Engineer: What surface does this nanobody cover on its target, a DUF2845 domain-containing protein from Gammaproteobacteria?

The target sequence is: MKTLPCLFAATLLLASTANANTFRCESKLVSVGDRTVEVQRKCGEPASRNFIGYSETTSGRQEMQVEEWVYGPNNGMYHYLRFVGGRLSEIDSQRN

The starting nanobody is: DVQLVESGGGLVQPGGSLRLSCAASGFTFSSYFMGWFRQAPGKEREFIGGINKSGSTLYYAVSVKGRFTISRDNSKNTLYLQMNSLRPEDTAVYYCAAPSGGLINRPLSYDYWGQGTLVTVSS

Co-folded model of the target and the binder:
Amino acid sequence: MKTLPCLFAATLLLASTANANTFRCESKLVSVGDRTVEVQRKCGEPASRNFIGYSETTSGRQEMQVEEWVYGPNNGMYHYLRFVGGRLSEIDSQRN
Amino acid sequence: DVQLVESGGGLVQPGGSLRLSCAASGFTFSSYFMGWFRQAPGKEREFIGGINKSGSTLYYAVSVKGRFTISRDNSKNTLYLQMNSLRPEDTAVYYCAAPSGGLINRPLSYDYWGQGTLVTVSS
Repeated sequence: MKTLPCLFAATLLLASTANANTFRCESKLVSVGDRTVEVQRKCGEPASRNFIGYSETTSGRQEMQVEEWVYGPNNGMYHYLRFVGGRLSEIDSQRN
Repeated sequence: DVQLVESGGGLVQPGGSLRLSCAASGFTFSSYFMGWFRQAPGKEREFIGGINKSGSTLYYAVSVKGRFTISRDNSKNTLYLQMNSLRPEDTAVYYCAAPSGGLINRPLSYDYWGQGTLVTVSS
């Protein structure tokens, strides 16, 4: 009579939620939230460290120092890790 | 075509306030970190601060700590700079910028710049 079972059901099985907030250095991963010591232990000395200034949440309550570390180049990729109050807050990876 | 247009500059007395706007077009504004820079006469461009794509994390240079507030409205493709307690040394052309890569406090990390808006702080 009528019923068309649409059987295209496999879309979710391959959807890994890639954590855009991780960085791989060789066989180890660092994640947003990791402390500077953990990142240095896993990934070694960065190519450079740069003091940026201060960060606040949108509430404006906490002033925390911001450092930016550079890893790479590895195959032309540079990785810019921004630490807020000693915790990894952002990872930006770019070719150049 | 990427376009950034600053507005809201002007003459203000020391201790006064101004609010700058930066209208963005030609790219997906909500996907990008945005920076504010300024350039005083005879000086290099100086990083003032920035804001991540969601607006959840704000970054400020030491020179403006506690006096300036950055915000963004992704539904209006607009970046804002609220400047309070202005001083004569804040006199500069103010620029918004969109990054291409690199350290967030370096002008060379930004490929797209507005024309700038002049802020003059003088009694």

Analyst: Mostly beta strands, where charged and polar side chains lie among aromatic and aliphatic ones. Every verdict on binding comes from a predicted interface score, and the structures too are computed rather than measured. Residues are numbered sequentially along each chain, not by an antibody scheme.

Engineer: The first round is Y59R, in the binder's CDR2. How does it fare?

Analyst: The start has no reliable pose, so its contacts are unknown. Y59R scores below it. Trading an aromatic ring for a positive charge leaves the placement uncertain, with no contacts to explain the drop.

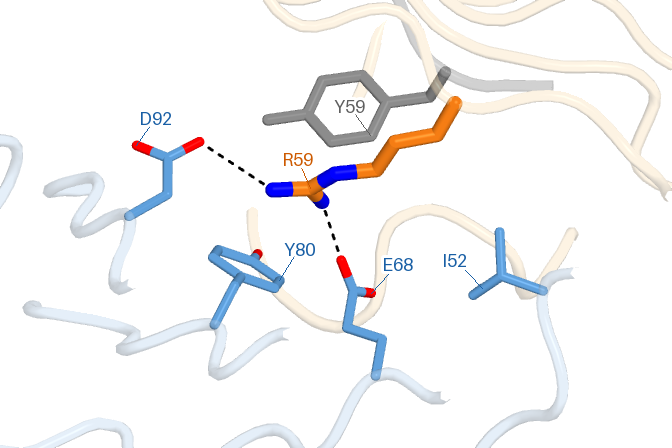
Y59R near target I52, E68, Y80 and D92, with the old side chain gray and overlaid on the new pose, the new one orange and target residues blue. These views use one predicted model apiece and draw its polar contacts as dashes; the discussion ignores those that don't recur across predictions.

Engineer: What about G102I, in CDR3?

Analyst: This gives glycine a branched side chain, and it scores below the start. The pose stays unresolved, though lost loop flexibility is a possible cost.

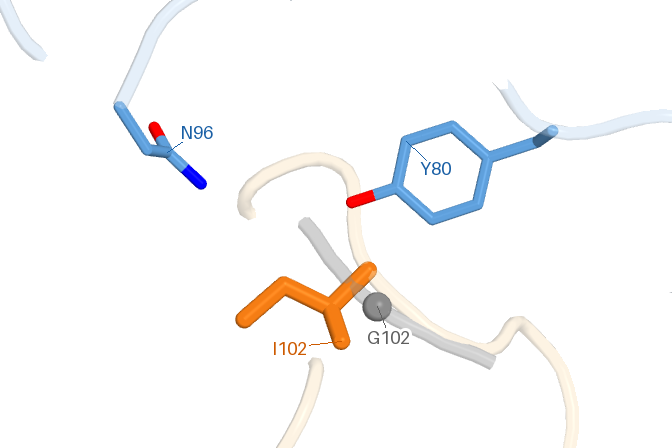
G102I near target Y80 and N96, with the old binder overlaid.

Engineer: And I104Y, in the same loop?

Analyst: Swapping isoleucine for a larger aromatic residue puts the design below the start. Without a dependable pose, the cause is unclear.

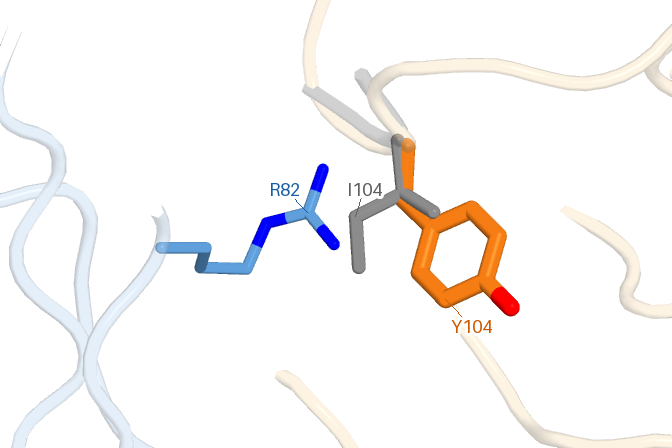
I104Y beside target R82, with the old binder overlaid.

Engineer: N105M replaces a CDR3 amide with a nonpolar chain. What happens?

Analyst: It scores below the start. The amide's hydrogen bonding may matter, but the model is too uncertain to name partners.

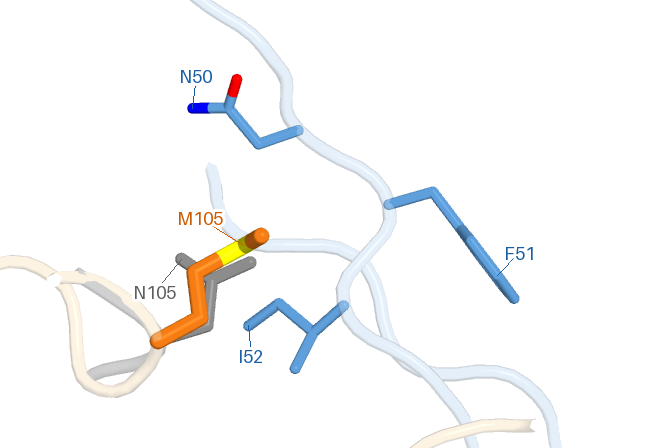
N105M with target N50, F51 and I52.

Engineer: How does G102V do?

Analyst: Valine is a smaller branched residue than isoleucine. It too lands below the start, again without a settled pose.

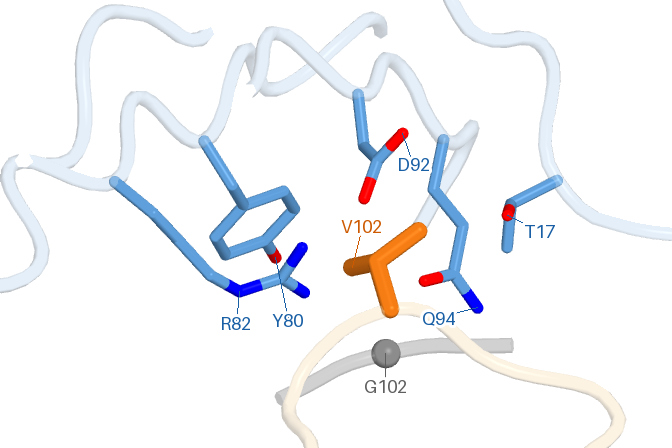
G102V among target T17, Y80, R82, D92 and Q94, with the old binder overlaid.

Engineer: And N52V, in CDR2?

Analyst: A polar side chain becomes hydrophobic, and the score falls below the start's. No trustworthy contacts show why.

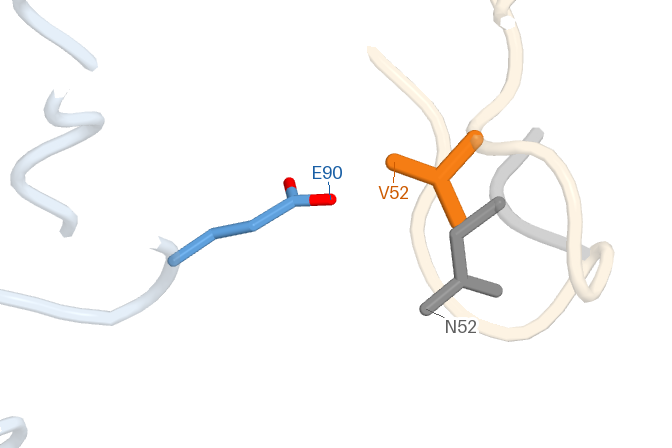
N52V beside target E90.

Engineer: What does the polar substitution G102N do?

Analyst: It scores below the start, which remains the current lead. The placement is still doubtful, but hydrophobicity alone seems not to be the trouble here.

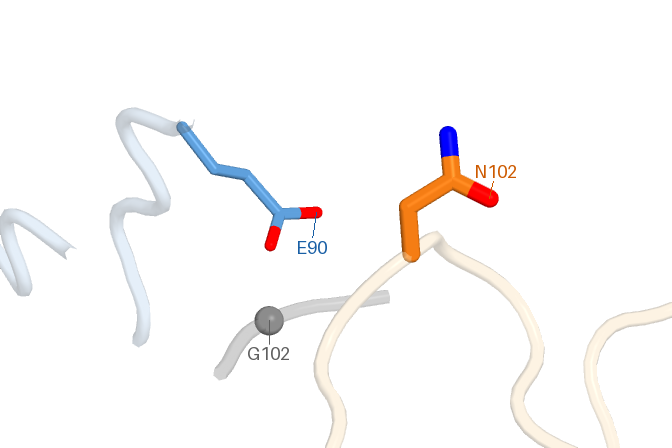
G102N with target E90 and the old binder overlaid.

Engineer: What about L103H, in CDR3?

Analyst: The leucine has no assignable partners. With histidine, the design scores far above the start and becomes the current lead. A confident pose appears, with H103 hydrogen bonding to target S48 and E68 and resting against those residues, R49, N50 and V70. A ring with polar nitrogens probably suits this partly polar patch, where leucine's side chain offers no hydrogen bonds.

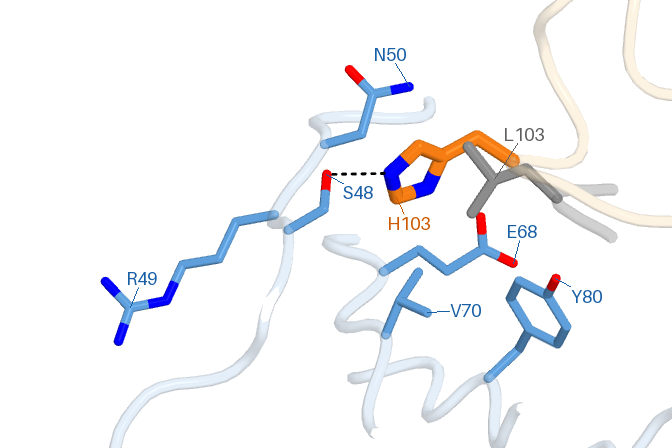
L103H with target S48, R49, N50, E68, V70 and Y80.

Engineer: With L103H carried forward, how does N105W fare?

Analyst: N105 hydrogen bonds to target N50 and the F51 backbone, and lies against I52. Tryptophan scores far below the current lead. The pose becomes uncertain, plausibly because the bulky ring cannot reproduce the amide's bonds.

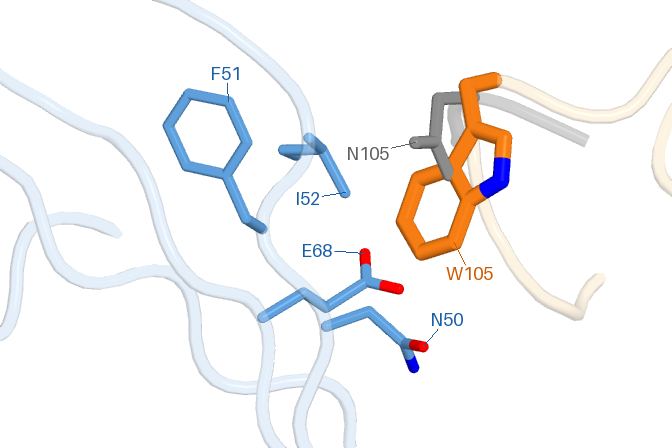
N105W with target N50, F51, I52 and E68.

Engineer: And G102I on this background?

Analyst: The G102 backbone hydrogen bonds to target Y80. The mutation drops the design far below the current lead, and no reliable pose remains. The loop may need glycine's small size or backbone freedom.

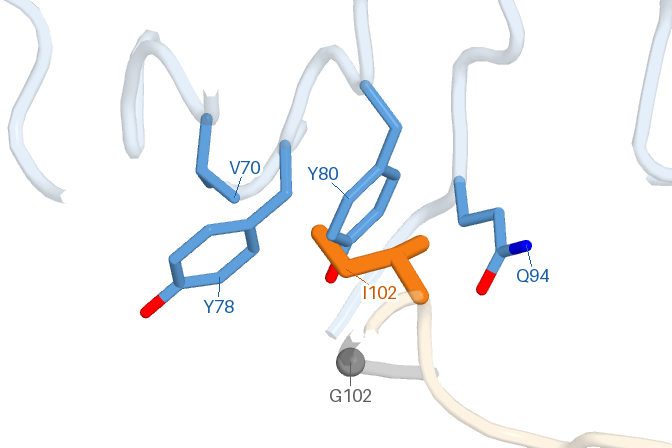
G102I laid onto the earlier pose, with target V70, Y78, Y80 and Q94.

Engineer: What does P99Q do, early in CDR3?

Analyst: P99 makes no consistent contact with the target. Glutamine scores above the current lead and is kept. It only grazes target D92, while binder H103 gains contact with target Y80. Binder F47 leaves target I52, and hydrogen bonds disappear from binder K53 to the target's T17 backbone and from the G102 backbone to target Y80. These contacts do not clearly explain the gain; removing proline may let the loop settle differently.

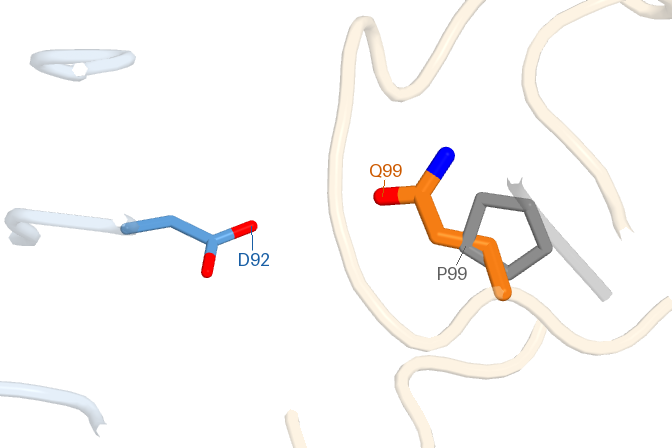
P99Q beside target D92.

Engineer: How does I104Y fare alongside P99Q/L103H?

Analyst: I104 sits against target I52 and R82, and its backbone hydrogen bonds to E68. Tyrosine comes in far below the current lead. It keeps that packing but loses the backbone bond. Binder N52 also lets go of target E90, binder Y59 trades target R82 for S55, and H103 gains packing against target E68. The larger ring probably displaces its neighbors.

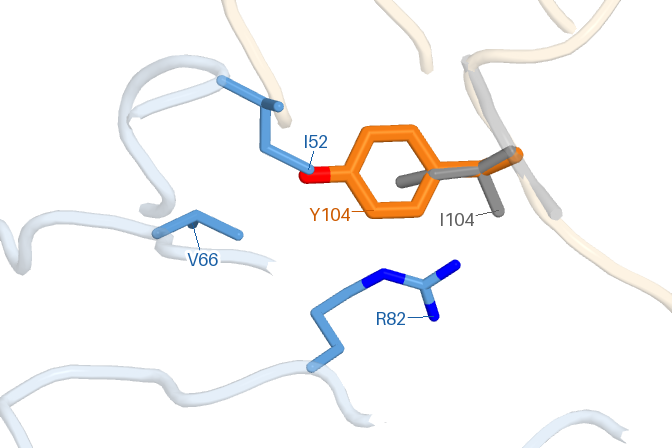
I104Y with target I52, V66 and R82, and the old binder overlaid.

Engineer: And N105L?

Analyst: Here N105 hydrogen bonds to target N50 and touches I52. Leucine, similar in size, scores far below the current lead. It still touches I52, but the N50 bond goes, as does the I104 backbone bond to target E68. New bonds from binder G101 and S109 to target Q94 do not compensate. Together with methionine and tryptophan, this suggests that the amide itself matters.

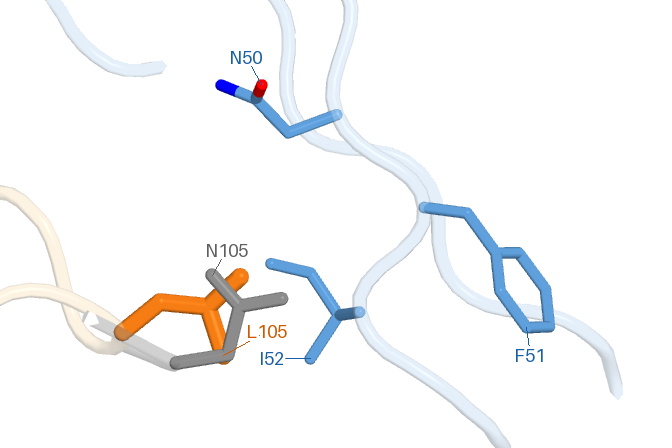
N105L with target N50, F51 and I52.

Engineer: What about G102D?

Analyst: In the current lead, the G102 backbone hydrogen bonds to target D92. Aspartate scores far below that design. The pose shifts, and this backbone bonds to target R82 instead. Binder N52 and L58 lose their bonds to target E90 and S55, respectively, though contacts form elsewhere. Repulsion from D92 may contribute, but a need for glycine better fits all the substitutions here.

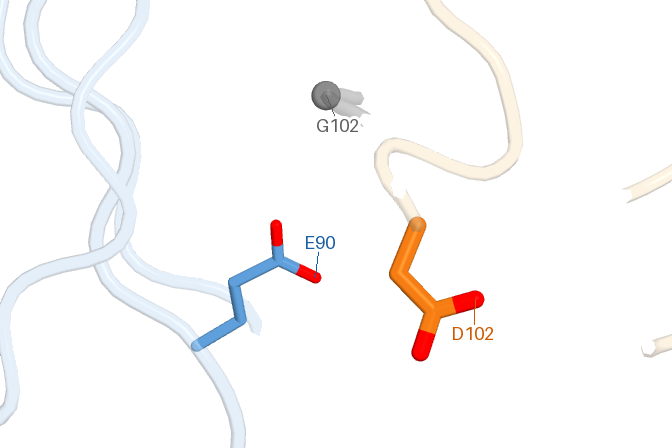
G102D with target E90 and the old binder overlaid.

Engineer: H103F exchanges one ring for another. What follows?

Analyst: H103 hydrogen bonds to target E68 and leans on Y80. The score with phenylalanine is far below the current lead's. The new ring contacts target V70 and Y80, but E68 loses its bonds to both this side chain and the I104 backbone. As with leucine, nonpolar bulk seems a poor substitute for histidine's hydrogen bonding.

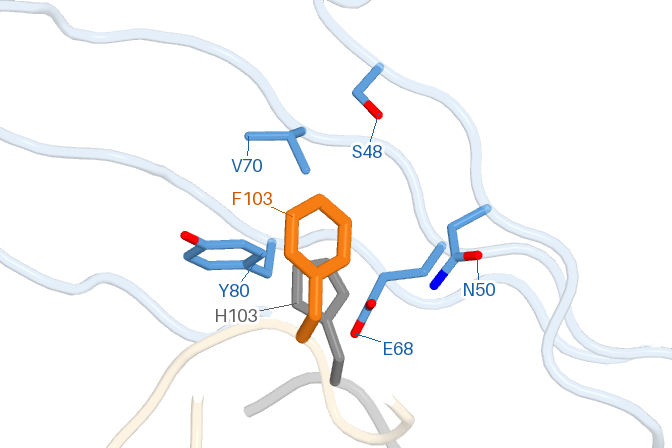
H103F with target S48, N50, E68, V70 and Y80.

Engineer: And T57I, in CDR2?

Analyst: T57 only brushes target S55. Isoleucine scores above the current lead and is carried forward. It nestles against target S89 and E90, so its longer hydrocarbon chain probably covers surface that threonine leaves open. Even polar residues offer carbon atoms to pack against.

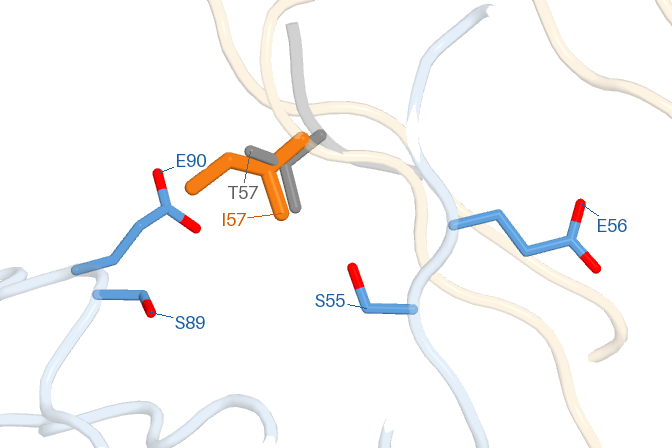
T57I with target S55, E56, S89 and E90.

Engineer: How does G101P, in CDR3, do?

Analyst: G101 has only glancing contact with target D92 and Q94. Proline puts the design far below the current lead. It presses against Q94, but the neighboring G102 backbone loses its bond to D92, perhaps because proline restricts the loop's shape.

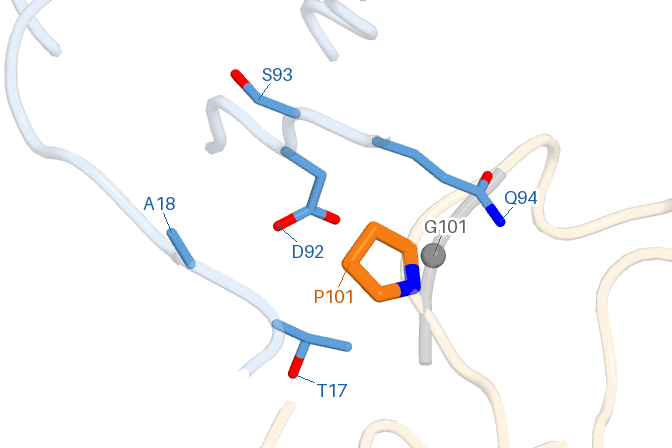
G101P with target T17, A18, D92, S93 and Q94.

Engineer: Which design is best overall?

Analyst: T57I/P99Q/L103H, which scores far above the start and has a confident predicted interface.

Its sequence is: DVQLVESGGGLVQPGGSLRLSCAASGFTFSSYFMGWFRQAPGKEREFIGGINKSGSILYYAVSVKGRFTISRDNSKNTLYLQMNSLRPEDTAVYYCAAQSGGHINRPLSYDYWGQGTLVTVSS

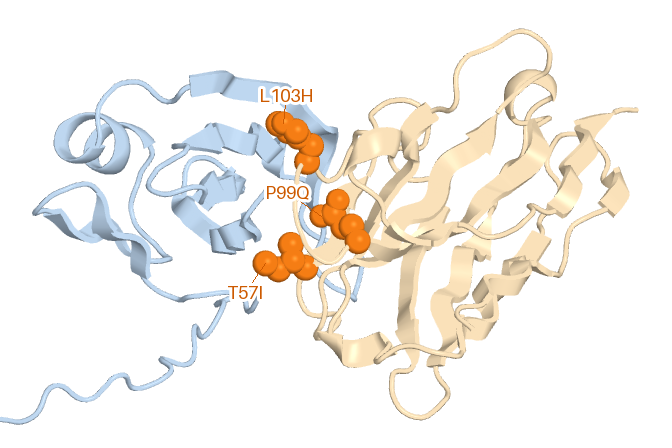
The whole final complex, with the target pale blue, the binder pale orange and the T57I/P99Q/L103H side chains as orange spheres.

Engineer: What does this target want from a binder?

Analyst: The predictions favor a CDR3 that hydrogen bonds to the strands' polar side chains. That means histidine at 103 for target E68 and Y80, asparagine at 105 for target N50, and isoleucine at 104 against target I52 and R82, its backbone reaching E68. Glycines at 101 and 102 appear to let the backbone meet target D92, while S100 bonds to target Q94.

In CDR2, they favor isoleucine at 57 against target S89 and E90, with binder N52 and Y59 hydrogen bonding to E90. Binder L58 and Y60 pair backbones with target E56 and Y54, V62 rests on target F51 and Y54, and K65 forms a salt bridge with target E63, although no mutation tests those positions.

The predictions argue against proline at 99 or 101, a side chain at 102, a bulky ring at 104, arginine at 59, and hydrophobic replacements for the hydrogen bonding residues at binder positions 52, 103 and 105.